Student: The target is a bacterial cupin domain-containing protein with this sequence: MSQLKWTELTGSNGIMYANVRGDLTGKAPYEAFVLFPAGRDNPTHHHTQSLPTVVVQGTFYAVIDGKRTEYPAGSFYDLPAGLVHESGCVAGMNCLLFQYQSGGFDLVTK

The starting minibinder is: SKYEKYRKALKLIIYLLFGVNPDDYEFDEPIDFNYEDLDDEKFKDLLEAVDFLIYFMKNVDYKIDKNGKHIFKLA

Backbone model:
């Protein structure tokens, strides 16, 4: 019996994830859905690995060097490791992302 | 077309995760996210859709190389 379990990402104040394979919070390869409440923003951050992202529903944004780009449903983006950016779910509807990495997920502020 | 398959895969994922019929909404419309329990057959369908997304993204020609890879609104 396989089950999709939705879990709040620790410390995120409402961001949920569900692992399809692997574990987003681990260090091994994973594929996971991530659900942002409408209007939920991330602080300025980077990732230590590239983070391929399919926007399944909603509009997700990124700000890189002060330039805002919006990724509506159907978009894909893959920001390189170390690229400092802001991001979040545009208000109006929740955002469903599909993310997959060969290593674990991180979000490094500062 | 390959983009039609991609669009169908995204809508199938929404159906499998939240029970929303693909014919009842457009991508730019809000939907309620009420989690569904997946039986083994539906979870197999989810895995196939996920595998297609990963395959599709490895094989799509559209890339922007300034700040990584960006493909905007394929569905």

Tutor: Every structure and binding outcome here is computed, not measured.

Student: Is H70K+I71Q deleterious to binding?

Tutor: No, it is predicted to be advantageous, and becomes the best design so far. Binder Lys70 takes over from Lys69 in pairing with the backbone of target Asp78. Binder position 71 leaves target Phe76 and, as glutamine, hydrogen-bonds to target Tyr71 and touches Tyr77. The binder's strand seems to slide into a more favorable alignment.

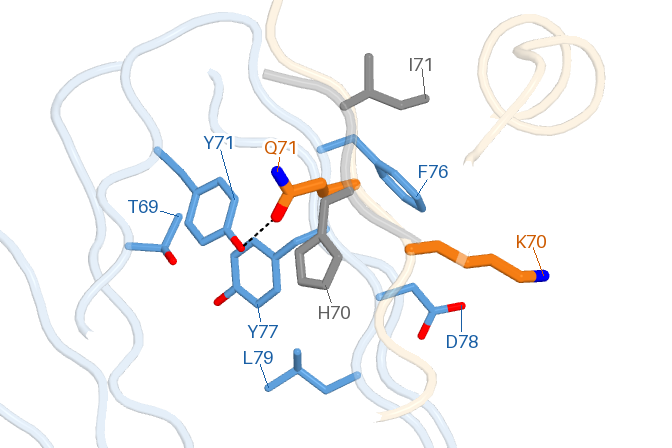
H70K+I71Q near target Tyr71, Tyr77 and Asp78, with old side chains gray, new ones orange and target residues blue. Here and below, any dashes link polar atoms that lie close in one sampled model; the text counts only contacts that most of the models share.

Student: Is binding impaired by D51W+I54L+G68I?

Tutor: Yes, severely in the prediction, which finds no reliable placement for the binder. Its Asp51 had formed a salt bridge with target Arg21, and its Ile54 had rested against Glu31, Phe98 and Tyr100. Tryptophan cannot supply that charge, though the other substitutions may share the blame.

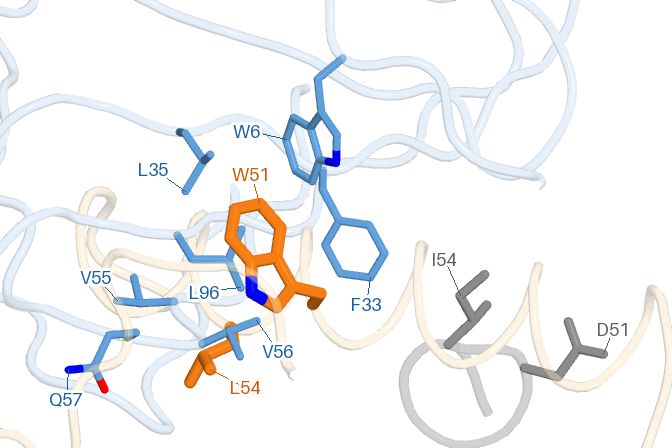
D51W and I54L overlaid on the earlier pose, with target Trp6, Phe33 and Leu35.

Student: Would the L38I+K58R+Y62K variant bind better or worse than the best design so far?

Tutor: Better, as modelled, so all three carry forward. Binder positions 38 and 62 still touch target Leu4 and Phe76 respectively, and 58 still has no lasting contact. Elsewhere, binder Phe18 gains target Leu35 and binder Phe33 gains Pro37, but the contacts point to no particular substitution.

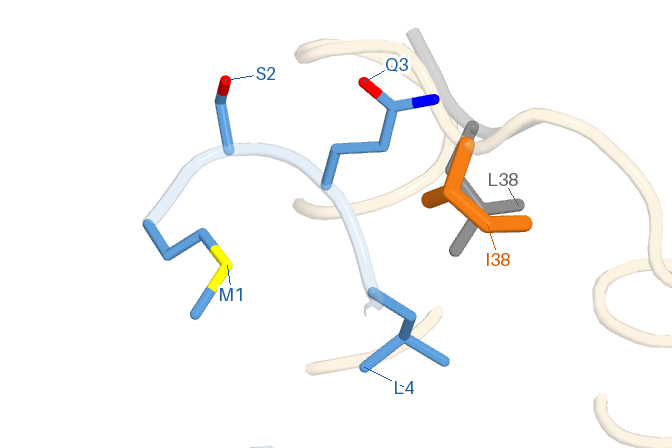
L38I beside target Ser2, Gln3 and Leu4.

Student: What does L47K+N67W do to binding?

Tutor: It greatly weakens predicted binding and is dropped. Binder Lys47 touches target Arg21 as the leucine did, putting positive charges together. The binder shifts, and its Trp67 finds no stable partner, whereas the asparagine touched target Leu83.

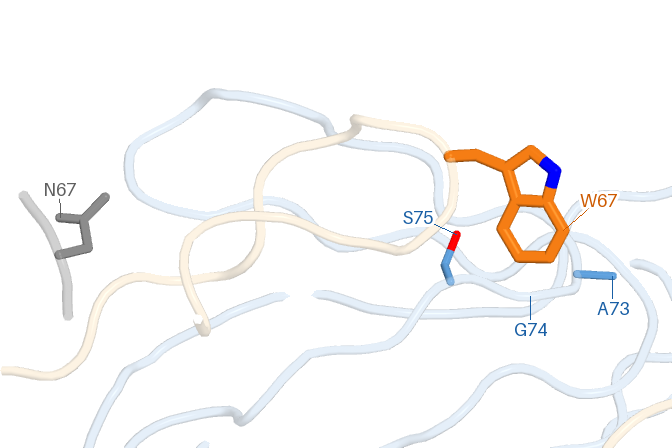
N67W near target Ala73, Gly74 and Ser75, with the old binder overlaid on the new pose.

Student: Should I prioritize L47K+N67W+K69V when choosing which binders to make?

Tutor: There is no particular reason to; predicted binding matches the best design so far, which stays. Yet adding K69V alone has erased the previous variant's large loss. Binder Val69 gives up a hydrogen bond to target Tyr71 but keeps Leu79, while Trp67 now lies against target Ile64, Asp65, Lys67 and Leu83. Perhaps the shorter neighbor lets the ring settle.

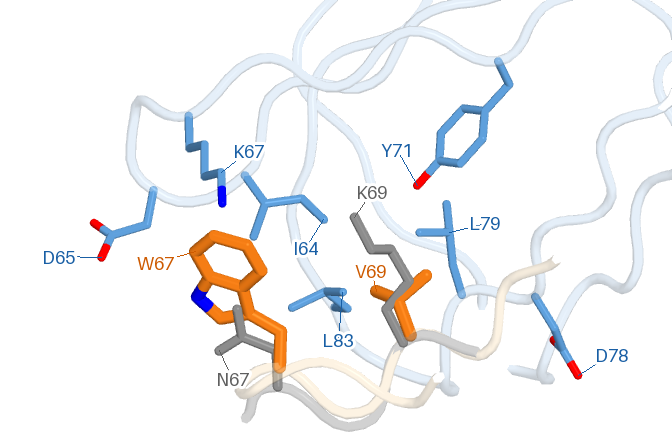
N67W and K69V among target Ile64, Lys67, Leu79 and Leu83.

Student: Is E29D+Y35F+Q71Y deleterious?

Tutor: No, it is predicted to be neutral, and is not kept. Binder position 29 stays marginal, and Tyr71 of the binder retains target Tyr77 without the glutamine's hydrogen bond. Binder Phe35 preserves contact with target Trp6 and Leu35, suggesting that the ring matters more than the hydroxyl.

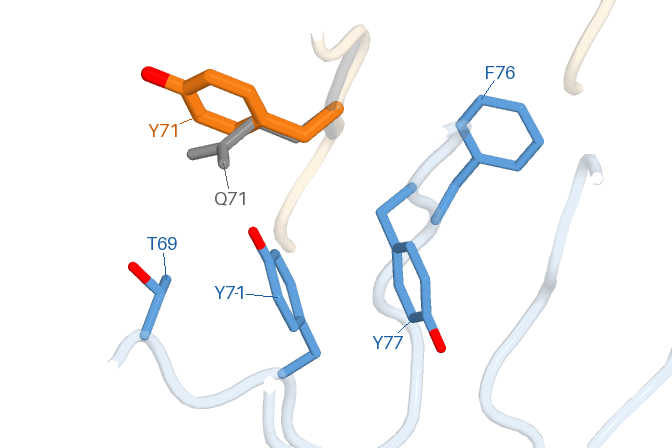
Q71Y beside target Tyr71 and Tyr77.

Student: Does I38F+K70L impair binding?

Tutor: Yes, predicted binding is impaired, so it is discarded. Binder position 38 still meets target Leu4, and 70 still pairs with Asp78. Those contacts don't explain the decline, though others rearrange, with binder Leu17 trading target Trp6 for Leu4.

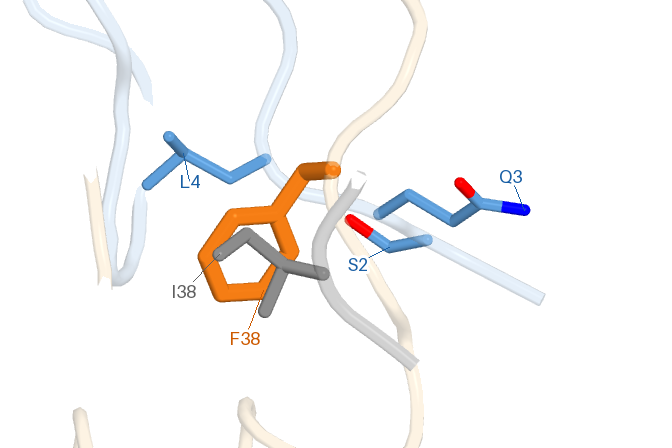
I38F next to target Gln3 and Leu4.

Student: Would I31T+V50L bind better or worse than the best design so far?

Tutor: Much worse, by prediction. Binder Ile31 touched target Gln57 and made a backbone hydrogen bond to Asn94; threonine holds neither. Binder Val50 nestled against target Phe33 and Phe98, but leucine only grazes Phe33 in a displaced pose. That aromatic surface may need a compact partner.

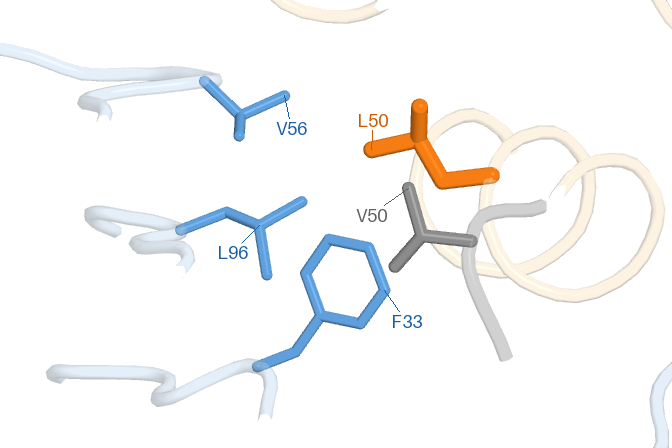
V50L near target Phe33, Val56 and Leu96, with the old binder overlaid on the new pose.

Student: What does L46F+L47K do to binding?

Tutor: It weakens computed binding, so neither is adopted. Binder Phe46 keeps target Leu4 and Phe33 and adds Val20, but Lys47 hardly reaches Arg21, which the leucine touched. Charge repulsion or crowding by the ring could outweigh the added contact.

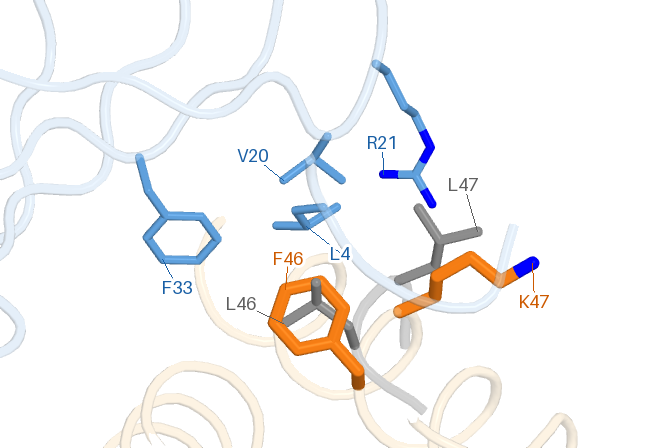
L46F+L47K with target Leu4, Val20, Arg21 and Phe33.

Student: Should I prioritize F43L+K70Y+L74N?

Tutor: No, deprioritize it; predicted binding falls sharply. Binder position 70 switches its backbone pairing from target Asp78 to Phe76, position 74 loses Gly74, and 43 moves toward Ser2. Binder Leu17 also loses target Trp6 and Leu96, so a realigned strand may disturb the hydrophobic center.

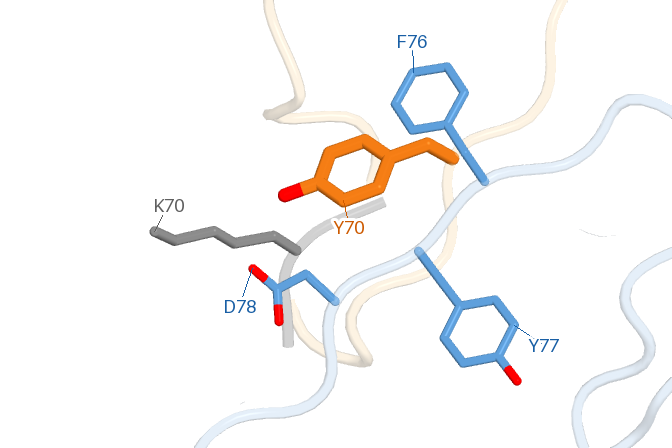
K70Y by target Phe76, Tyr77 and Asp78, with the old binder overlaid on the new pose.

Student: Is I31V+I38M+K69R deleterious to binding?

Tutor: No, it comes out neutral in the prediction and is left aside. Binder position 31 trades target Gln57 and Asn94 for Leu35, and Met38 keeps Leu4. Binder Arg69 retains the lysine's partners, adding target Ile64 and a hydrogen bond to Thr69. These similar side chains seem to rearrange contacts without net benefit.

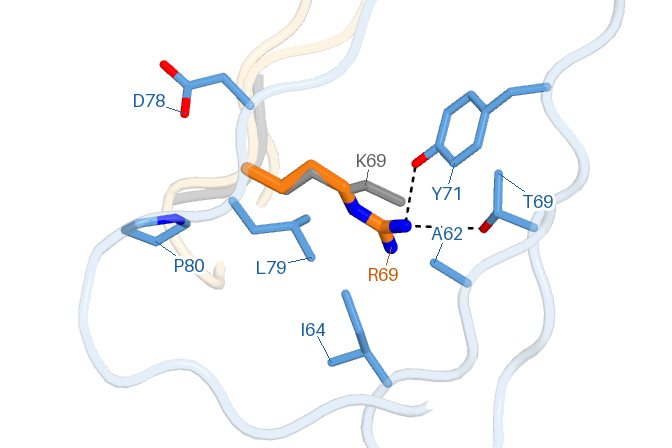
K69R among target Ile64, Thr69, Tyr71 and Leu79.

Student: Is binding impaired by F18I+F27Y+D40K?

Tutor: Yes, heavily, according to the prediction. Binder Phe18 reached target Leu35 and Leu96, whereas isoleucine reaches neither. Binder position 27 keeps target Ala73, and 40 has no firm contact either way. Losing the ring at 18 is the likeliest cause, though it is not isolated.

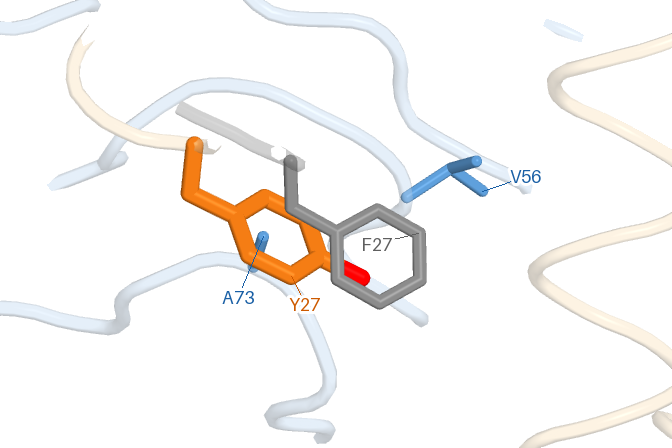
F27Y near target Val56 and Ala73.

Student: Would F33M+I38G+L46K bind better or worse than the best design so far?

Tutor: Far worse in the prediction, with no trustworthy pose. Binder Phe33 had touched target Met16, Leu35, Pro37 and Asn94, while binder Ile38 and Leu46 covered Leu4. Glycine removes a side chain and lysine brings charge to a greasy patch, so either could be costly.

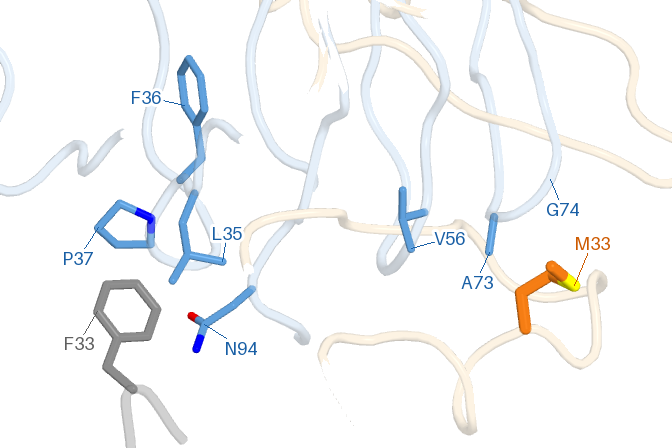
F33M overlaid on the earlier pose, near target Leu35, Pro37 and Asn94.

Student: What does F43Y+M57P+Q71I do to binding?

Tutor: It weakens modelled binding substantially. Binder Tyr43 gains a hydrogen bond to the backbone of target Val20, but Ile71 loses the one to Tyr71. Binder position 57 keeps target Phe76 and loses Val54, and proline, lacking a backbone NH, may distort the helix there.

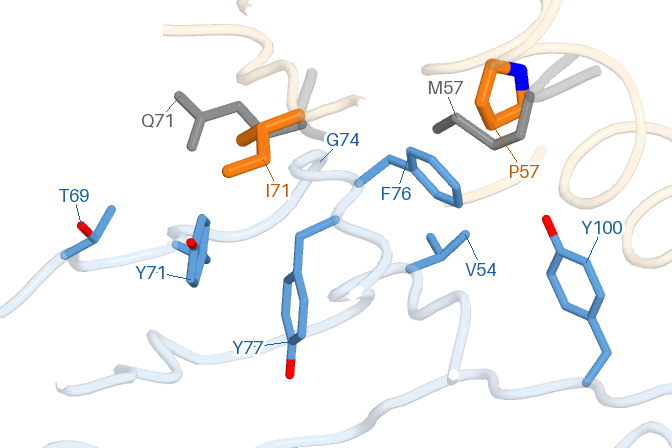
M57P and Q71I with target Val54, Tyr71, Phe76 and Tyr77.

Student: Should I prioritize L17Y+F33Y+I54V?

Tutor: No; expected binding drops steeply. Binder position 17 abandons target Trp6, Phe33 and Leu96 for Leu4, perhaps because tyrosine is too large and polar for the leucine's niche. The binder's Tyr33 keeps target Leu35 and gains Trp6 but loses its other partners, and its Val54 no longer reaches Glu31.

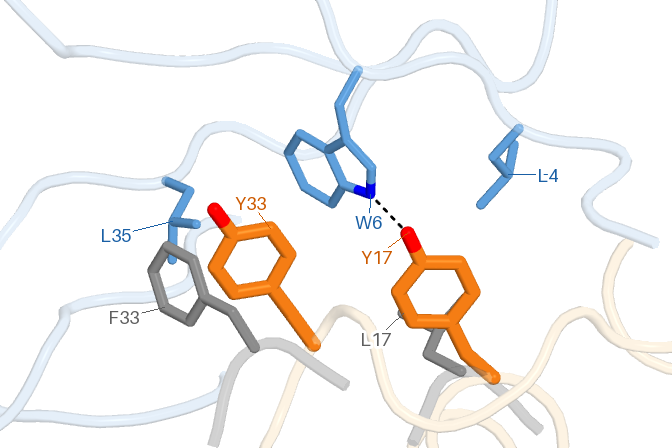
L17Y and F33Y by target Leu4, Trp6 and Leu35, with the old binder overlaid on the new pose.

Student: Is F33T+N67W+K69V deleterious?

Tutor: No, it is predicted to be advantageous and becomes the best design so far. Binder Thr33 gives up target Met16 and Pro37, keeps Leu35, and hydrogen-bonds to Asn94. Binder Trp67 again spreads from target Leu83 to Ile64, Asp65 and Lys67, with Val69 against Leu79. That pair merely broke even alongside L47K, so the difference could come from Thr33, from keeping Leu47, or both.

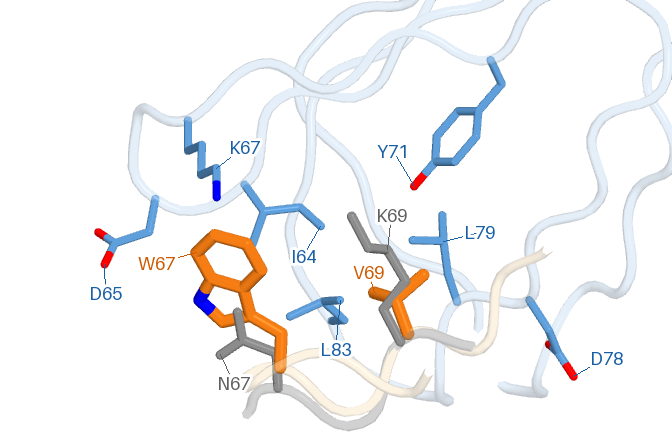
N67W and K69V beside target Ile64, Asp65, Lys67, Leu79 and Leu83.

Student: Does F43T+L53W impair binding?

Tutor: Yes, the predicted loss is large, and both are dropped. Binder Phe43 touched target Gln3 and binder Leu53 touched Phe98; neither replacement keeps a contact, and the binder moves. Shrinking one residue and enlarging another may spoil how this helix sits.

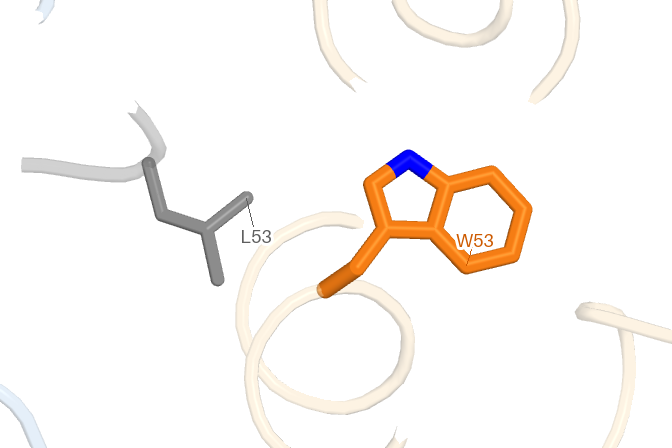
L53W, with the old binder overlaid on the new pose and no target residue close enough to draw.

Student: Would D28L+D37N+I38M bind better or worse than the best design so far?

Tutor: Predicted binding is much worse. Binder position 28 remains peripheral, but 37 loses target Ser2. Binder Ile38 had touched target Leu4 and made backbone hydrogen bonds to Ser2 and Gln3; methionine lands by Phe76 as the binder repositions. An earlier variant tolerated Met38, so removing the aspartates may matter more.

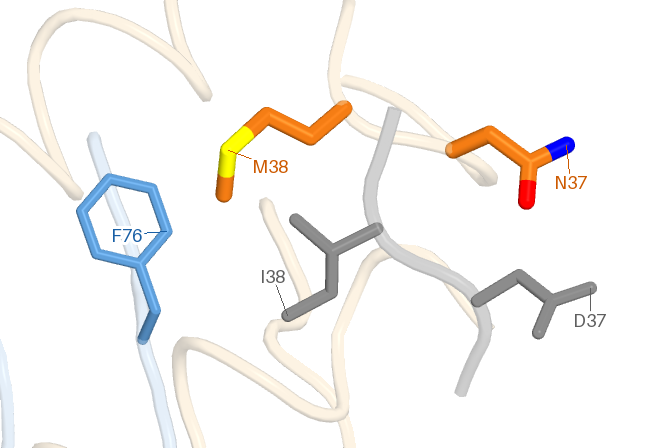
D37N and I38M with target Phe76, the old binder overlaid on the new pose.

Student: Which design comes out best overall?

Tutor: The one combining H70K+I71Q, L38I+K58R+Y62K and F33T+N67W+K69V. It has a confidently modelled interface and is predicted to bind far better than the start: SKYEKYRKALKLIIYLLFGVNPDDYEFDEPIDTNYEDIDDEKFKDLLEAVDFLIYFMRNVDKKIDKWGVKQFKLA

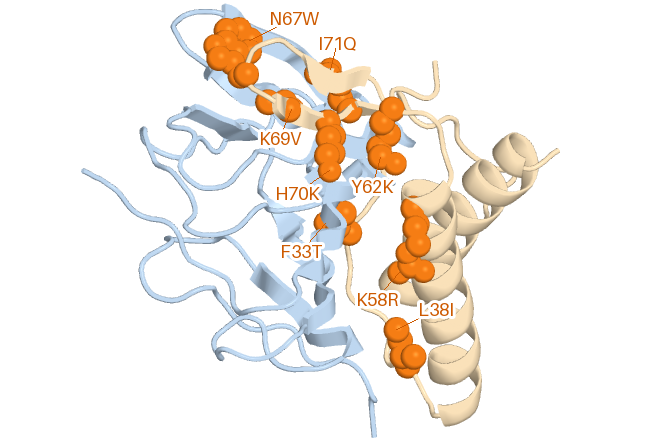
The final complex, with the target pale blue, the binder pale orange and side chains that differ from the start as orange spheres.

Student: What does this target want from a binder?

Tutor: The predictions favor a close hydrophobic fit to its strands. Binder Leu17 and Phe18 cover target Trp6 and Leu96, while binder Leu46, Val50, Leu53 and Ile54 run across target Leu4, Phe33, Phe98 and Tyr100. Target Arg21 seems suited by nonpolar Leu47 and acidic Asp51.

Around that center, they favor an aromatic ring at binder position 35, an aliphatic side chain at 38, and small, polar Thr33 by target Asn94. The binder's Lys70 and Phe72 pair through their backbones with target Asp78 and Phe76, and its Trp67 fits near Ile64 and Leu83 when accompanied by Val69.

They argue against bulkier residues at binder positions 17, 50 and 53, losing the ring at 18 or the charge at 51, lysine at 46 or 47, and proline at 57. Since those substitutions came in groups, each warning is an inference.